# Side-chain changes in a minibinder against a bacterial metal-sensitive transcriptional regulator

The site on this bacterial metal-sensitive transcriptional regulator posed a mixed chemical problem: its helices presented greasy side chains, which favor burial, beside charged ones, which need water or polar partners. The starting binder was a 64-residue chain with two helices joined by a loop. All structures were computed models and all binding outcomes were predictions, not measurements.

Target: MSKTVALPIYAAECREDMLQRLNKVEGQIRGVARMIEEQRPCAEVLQQLASVQGALKRVTRSVLRNYLEKCATDAIKSGEPGIYDDLMEAIYKFVK

Starting binder: SREELEAEMEELKEAFAAQQQAIIEQLERMEDDDGDEEDDRILRAQLDELMRIIRKMKEVREAL

Computed backbone of the complex, before any changes:
């Protein structure tokens, strides 16, 4: 992120939705921490962790869609050195 | 030859755009469904294919 972008990377509604989902995930994570502090059964904690993973997956998909819609095509067209490696690295984190 | 490599790059750009659109459409289908294991498998395969296209583009670009 070396320069100011003339157009926003995220559309305003999309950005707000992503942040809202992340705030919810943050609250869920804090809730799981409290469950562990309170010595709640491991199966209950695992159930809540699965819920957190699902919520975070939705955020990840939203970011991926935005990346593909707004960023990846322009990056390929730019022809900048290293752009192919940057794209492969970003996408690899999803496939991993 | 340079002409062959440039033609291959243009074909790869078209393949990239088509694959990109297919992934976007898959993600749209998954928004309402919360994604099951099959949807996740399809998305991963589509992302793998996009990675292969990008890798090939890099190889062709380096040969130019």
């Amino acid at each position: 992120m070396s320069k100011t972008v003339a157009l926003p990377i995220y559309a305003a509604e999309c950005r707000e939705d992503m942040l809202q989902r992340l705030n919810k995930v943050e609250g869920q994570i804090r809730g799981v921490a409290r469950m562990i502090e309170e010595q709640r059964p491991c199966a209950e904690v695992l159930q809540q962790l699965a819920s957190v993973q699902g919520a975070l997956k939705r955020v990840t998909r939203s970011v991926l869609r935005n990346y593909l819609e707004k960023c990846a095509t322009d990056a390929i067209k730019s022809g900048e050195p290293g752009i192919y490696d940057d794209l492969m690295e970003a996408i690899y984190k999803f496939v991993k | 030859s340079r002409e062959e490599l440039e033609a291959e790059m243009e074909e790869l750009k078209e393949a990239f755009a088509a694959q990109q659109q297919a992934i976007i459409e898959q993600l749209e289908r998954m928004e309402d469904d919360d994604g099951d294991e099959e949807d996740d498998r399809i998305l991963r395969a589509q992302l793998d294919e996009l990675m292969r296209i990008i890798r090939k583009m890099k190889e062709v670009r380096e040969a130019l």

Each step changed the current lead, the best design so far, and was compared with it.

## D34P + R44G + D48A

Binder Asp34, in the loop, formed a salt bridge with target Arg58, while Arg44 and Asp48, in the second helix, grazed target Val95. The changes left the predicted stability of the complex about the same, and the starting design remained the lead. Pro34 traded the bridge for a backbone hydrogen bond to target Arg61, and Gly44 and Ala48 still grazed Val95. The bridge therefore appeared replaceable.

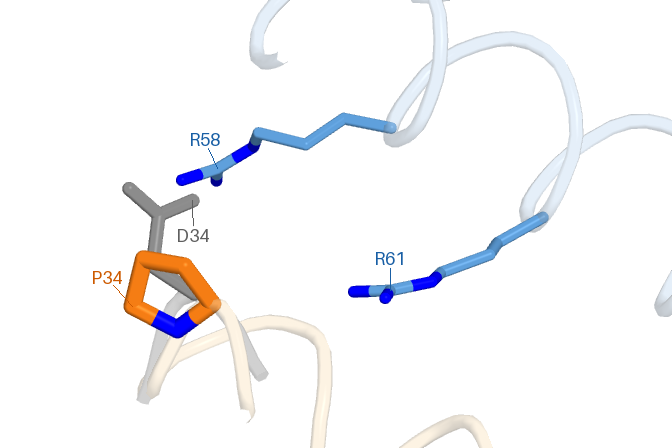
D34P is shown with target Arg58 and Arg61, with the old side chain gray, the new one orange and target residues blue. Each close-up shows one of several predicted models, with close polar atoms joined by dashes; a bond that most other predictions lack is treated as absent in the text.

## I24Q + E28S + L50K

In the binder's first helix, Ile24 lay against target Leu68 and Glu69, and Glu28 paired with target Arg65 while sitting near the like-charged Glu69. Binder Leu50, in the second helix, contacted target Ile91. The result was a far worse predicted binder, with no reliable bound arrangement. Making two hydrophobic contacts polar was a plausible cause, although the changes could not be separated.

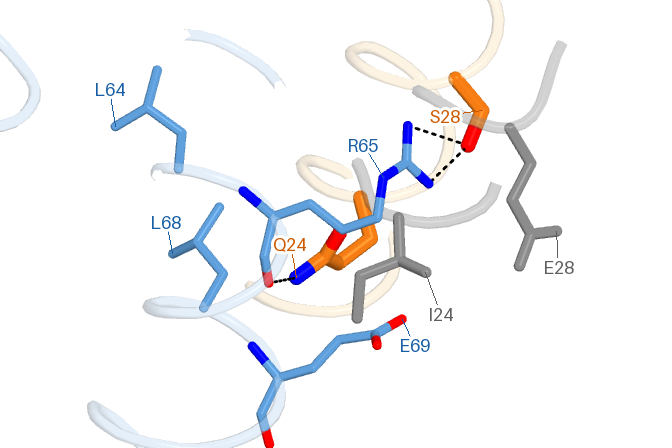
I24Q and E28S are shown with target Leu64, Arg65, Leu68 and Glu69.

## I24N + L50Q + K58F

Binder Ile24 and Leu50 held the same contacts, and Lys58, in the second helix, rested on target Tyr84 and formed a salt bridge with Asp85. This variant was predicted to bind far more weakly than the current lead and could not be placed with confidence. Polar groups at 24 and 50 were again suspect, as was removal of the lysine's charge.

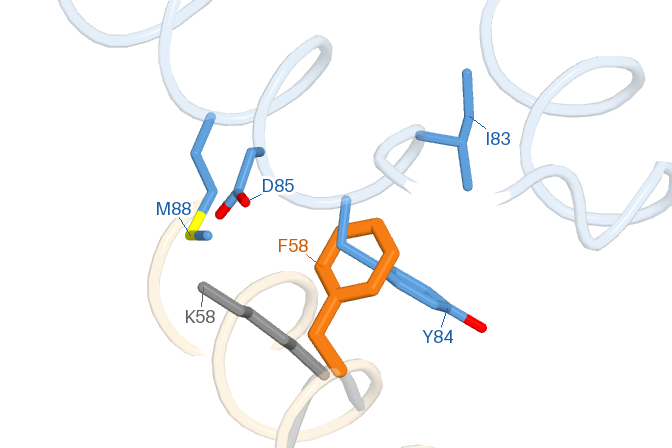
K58F is overlaid on the earlier design's pose, with target Ile83, Tyr84, Asp85 and Met88.

## K13L + Q20R + E28R

In the binder's first helix, Lys13 had no stable contact, Gln20 hydrogen-bonded to target Thr73 and the Leu68 backbone, and Glu28 lay between target Arg65 and Glu69. The changes were predicted to benefit binding, and all were carried forward.

Binder Arg20 kept the glutamine's bonds, added one to the target Glu69 backbone and packed against Leu68. Arg28 formed a salt bridge with target Glu69, although it now lay against the like-charged Arg65, and Leu13 brushed target Ile76. Arginine's long stem and hydrogen-bonding tip probably suited this partly greasy, partly polar surface, but no single change could be credited.

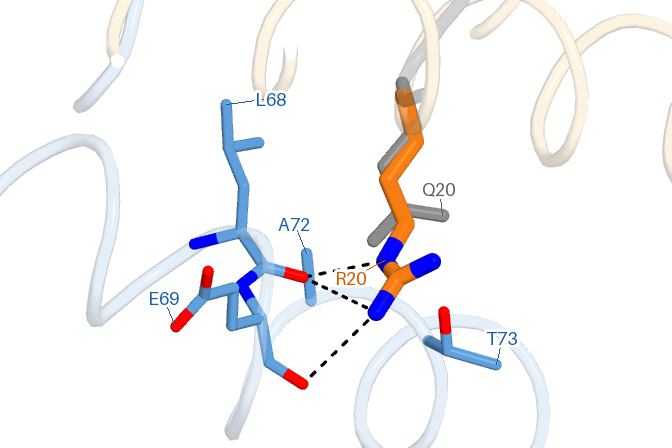
Q20R is shown with target Leu68, Glu69, Ala72 and Thr73.

## R20Y + I23L + M51L

Binder Arg20 supplied those hydrogen bonds, nearby Ile23 touched target Leu68, and Met51, in the second helix, covered target Met88, Ile91 and Tyr92. The changes made the modeled binding far looser, and no dependable pose emerged. Tyrosine probably could not reproduce arginine's bonding, and the leucines may have fitted poorly despite being hydrophobic.

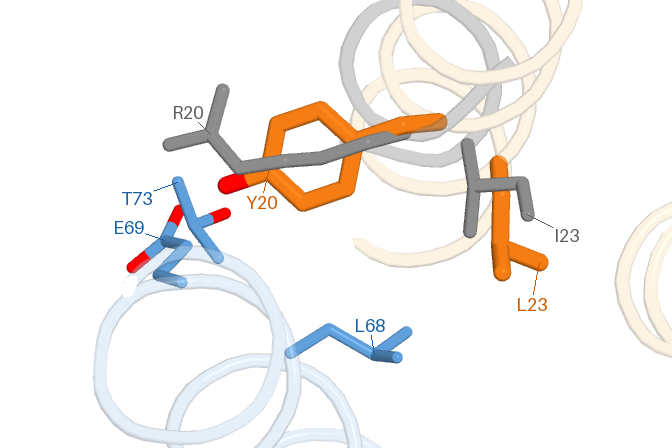
R20Y and I23L are shown with target Leu68, Glu69 and Thr73.

## R44K + D48R

In the current lead, binder Arg44 hydrogen-bonded to the backbone of target Val95, which Asp48 only grazed. The variant was a stronger predicted binder and became the lead. Arg48 took over the backbone bond, and both new side chains packed against Val95, although binder Met51 lost contact with target Met88. Long basic side chains may suit this spot near the target's C-terminus because they can cover the valine while keeping their charges exposed.

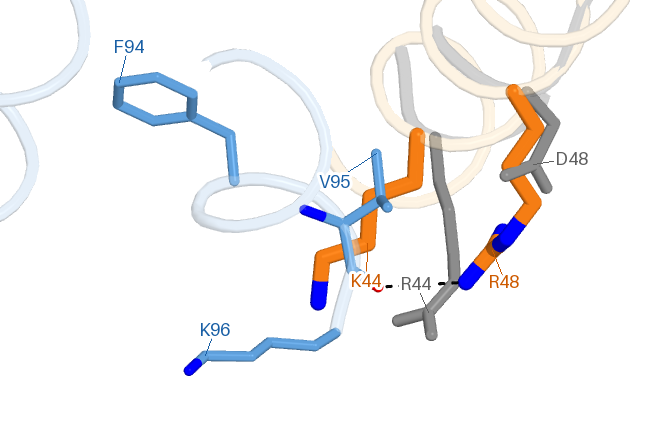
R44K and D48R are shown with target Phe94, Val95 and Lys96.

## I24R + R48W + R55L

Binder Ile24 contacted target Leu68 and Glu69, Arg48 held target Val95, and Arg55, in the second helix, lay on target Met88. The changes were predicted to destabilize the complex and were dropped.

Binder Arg24 gained a salt bridge with Glu69 but left Leu68. Trp48 packed against target Tyr92 and Val95 without the backbone bond, and Leu55 stayed on Met88. Binder Arg20 also lost its bonds to the target backbone. The new contacts apparently did not repay these losses.

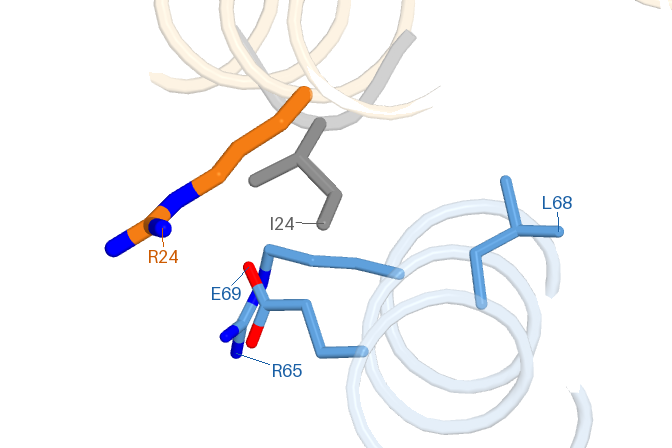
I24R is shown with target Arg65, Leu68 and Glu69.

## L13R + D33E + I54M

Binder Leu13 brushed target Ile76, the loop residue Asp33 had no lasting contact, and Ile54, in the second helix, sat against target Tyr84 and Met88. The outcome was a worse predicted binder. Arg13 and Glu33 made no stable contacts, while Met54 shifted from Tyr84 to target Leu87. Binder Phe16, Leu50 and Met57 lost contact with target Ala72, Ile91 and Ile76, respectively, suggesting that the longer methionine had disturbed the surrounding packing.

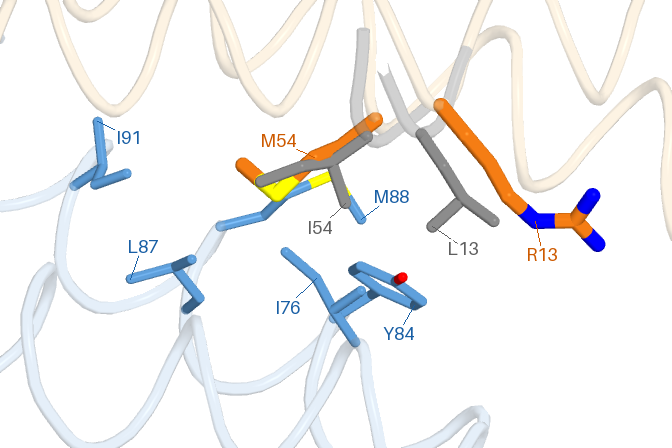
I54M and L13R are shown with target Ile76, Tyr84, Leu87, Met88 and Ile91.

## F16H + R20P + M57V

Binder Phe16 covered target Ala72 and Ile76, Arg20 bonded to target Thr73 and the nearby backbone, and Met57, in the second helix, spanned target Ile76 and Tyr84. This variant was predicted to bind far more weakly than the lead. His16 scarcely reached Ile76, Val57 retained only Tyr84, and Pro20 touched Ala72 without any hydrogen bonds. Uncovering Ile76 and placing a proline within a helix probably both contributed.

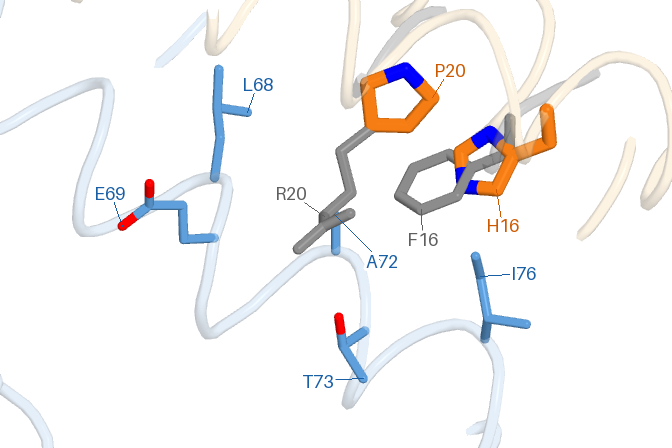
R20P and F16H are shown with target Leu68, Glu69, Ala72, Thr73 and Ile76.

## D33S + L47D + I54F

Binder Asp33 was free of stable contacts, Leu47 in the second helix nestled among target Leu64, Ile91 and Val95, and Ile54 met target Tyr84 and Met88. The changes were predicted to be highly detrimental. Ser33 remained free, Asp47 kept only Val95, and Phe54 left Tyr84 to contact target Leu87, Met88 and Ile91. Binder Arg48 lost Val95, and Arg20 lost Thr73. A carboxylate in a hydrophobic patch was a likely penalty, perhaps compounded by the bulky ring.

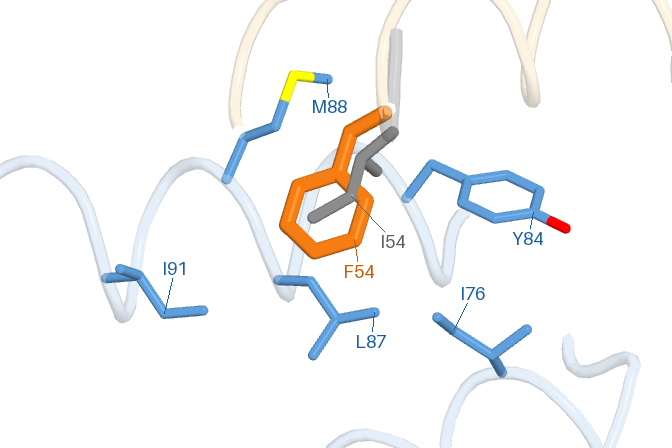
I54F is shown with target Ile76, Tyr84, Leu87, Met88 and Ile91.

## I24W + R28K + L47I

Binder Ile24 lay on target Leu68 and Glu69, Arg28 paired with that glutamate, and Leu47 filled the target's Leu64 patch. Modeled binding became far looser. Trp24 moved onto target Arg65, Lys28 lost the salt bridge, and Ile47 exchanged Leu64 for target Phe94. Binder Arg20 again lost its backbone bonds. Side-chain shape and reach thus appeared to matter even when charge or hydrophobicity was preserved.

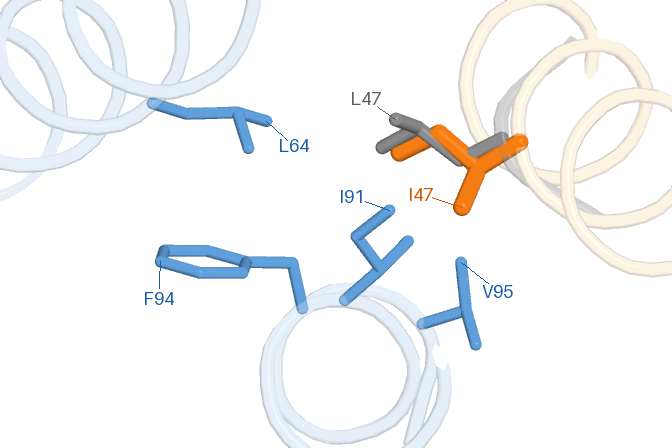
L47I is shown with target Leu64, Ile91, Phe94 and Val95.

## D40T + R55K

Binder Asp40, early in the second helix, formed a salt bridge with target Arg61, and Arg55 rested on target Met88. The variant was a far weaker predicted binder and had no trustworthy pose. Because lysine retained the charge and much of the length at 55, loss of the acid at 40 was the more plausible explanation, though it was not tested alone.

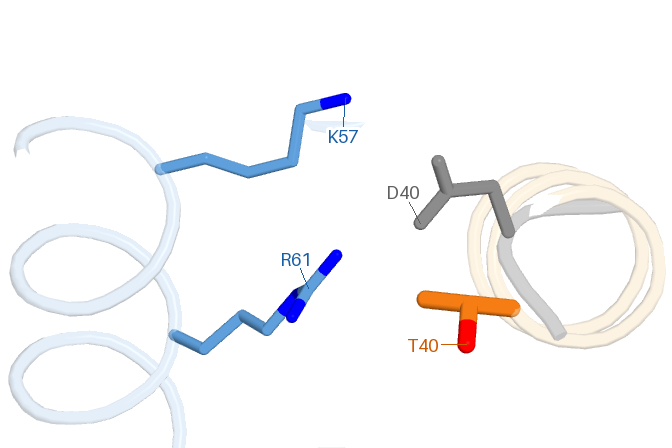
D40T is overlaid on the earlier design's pose, with target Lys57 and Arg61.

## D40Q + L47R + I54V

Binder Asp40 paired with target Arg61, while Leu47 and Ile54 covered the hydrophobic surface around target Ile91 and Met88. The changes strongly destabilized the modeled complex. Gln40 only skimmed Arg61, and Arg47 lost target Leu64, although Val54 kept its position's contacts and added target Leu87. Binder Lys44 and Arg48 both left Val95. The missing salt bridge and a charge in the hydrophobic patch were the likely costs.

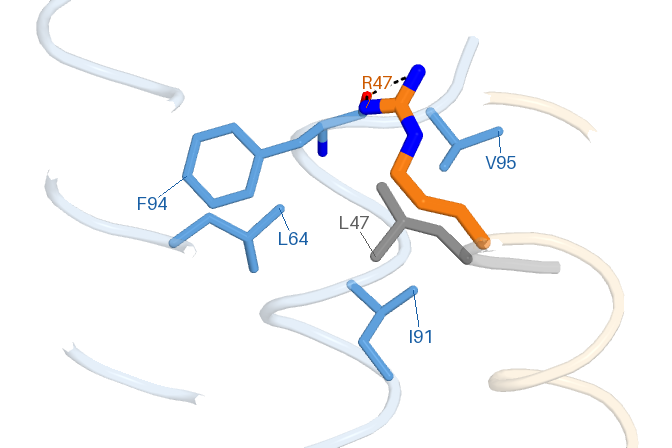
L47R is shown with target Leu64, Ile91, Phe94 and Val95.

## K44Y + L47F + L50A

Binder Lys44 touched target Val95, Leu47 contacted target Leu64, Ile91 and Val95, and Leu50 lay on Ile91. The result was a far worse predicted binder. Yet Tyr44 added a bond to the Val95 backbone, and Phe47 extended its contacts to target Leu68. Ala50 hardly reached Ile91, binder Arg48 lost Val95, and Phe16 lost target Ala72. The larger rings apparently could not compensate for a gap at 50 and may have displaced their neighbors.

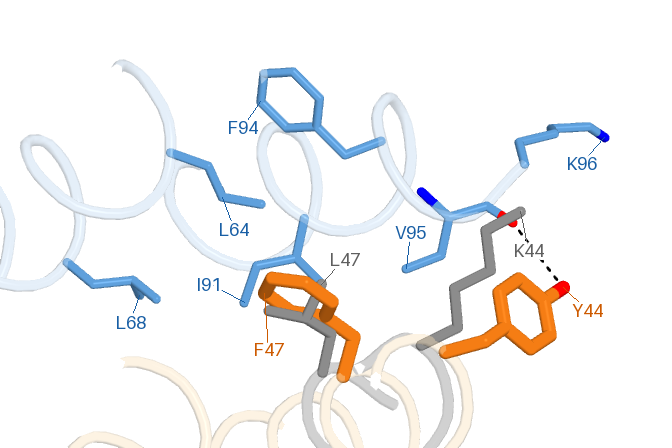
L47F and K44Y are shown with target Leu64, Leu68, Ile91, Phe94, Val95 and Lys96.

## E31K + D40F + R61P

Binder Glu31 and Asp40 formed salt bridges with target Arg65 and Arg61, respectively. The binder's own Arg61, late in the second helix, leaned on target Tyr84. This variant was predicted to bind far more weakly, and its placement was uncertain. Removing both acids and adding a lysine probably mismatched the target's basic patch, while proline may have distorted the helix.

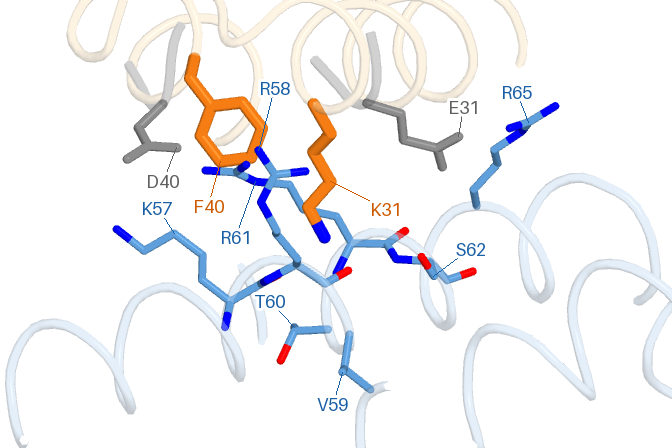
E31K and D40F are overlaid on the earlier design's pose, with target Lys57, Arg58, Val59, Thr60, Arg61, Ser62 and Arg65.

## A17D + R55Q + R61S

Binder Ala17, in the first helix, had no stable contact, while binder Arg55 and Arg61 rested on target Met88 and Tyr84. The changes were predicted to benefit binding and were kept. Asp17 remained free, and Gln55 and Ser61 preserved the old contacts. Binder Ile54 gained target Ile76, while Arg20 lost its bond to the Glu69 backbone. These small shifts did not clearly explain the improvement.

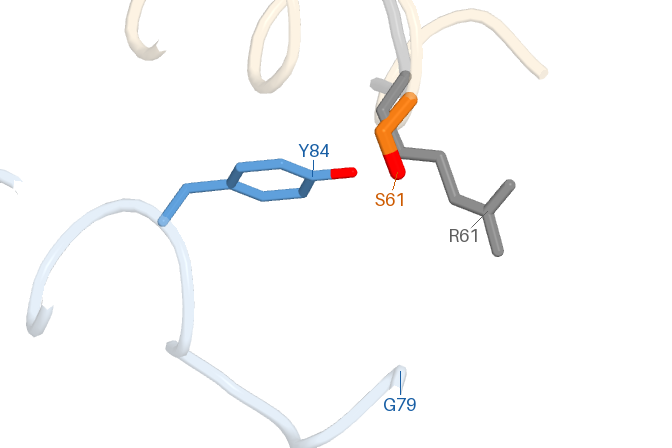
Binder R61S is shown with target Gly79 and Tyr84.

## The resulting design

The best design combined K13L + A17D + Q20R + E28R + R44K + D48R + R55Q + R61S. It had a confidently modeled interface and was predicted to bind far better than the start.

Final binder: SREELEAEMEELLEAFDAQRQAIIEQLRRMEDDDGDEEDDRILKAQLRELMRIIQKMKEVSEAL

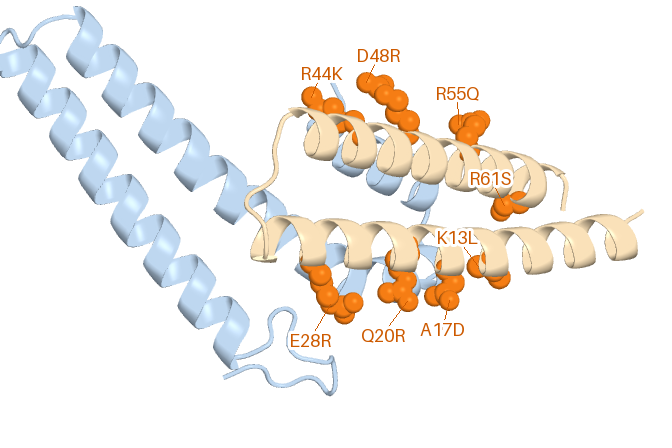
The final complex is shown with the target pale blue, the binder pale orange and side chains differing from the start as orange spheres.

## What the predictions favored

The predictions favored preserving a closely fitted hydrophobic center. Binder Ile23, Ile24 and Leu27 covered target Leu64 and Leu68, and Leu47, Leu50 and Met51 surrounded target Ile91. Binder Phe16, Ile54 and Met57 covered the target surface around Ile76 and Tyr84.

Around that center, the favored designs carried acids at binder positions 31 and 40, facing target Arg65 and Arg61, and Lys58 facing target Asp85. They placed arginine at 20 to bond with target Thr73 and the Leu68 backbone, arginine at 28 to pair with target Glu69, and Lys44 and Arg48 against target Val95. Binder positions 55 and 61 accepted neutral polar side chains.

The predictions argued against polar or differently shaped side chains at binder positions 24, 47, 50 and 54, loss of the acid at 40, and proline within the helices. Because every step combined changes, these preferences remained inferences about individual positions.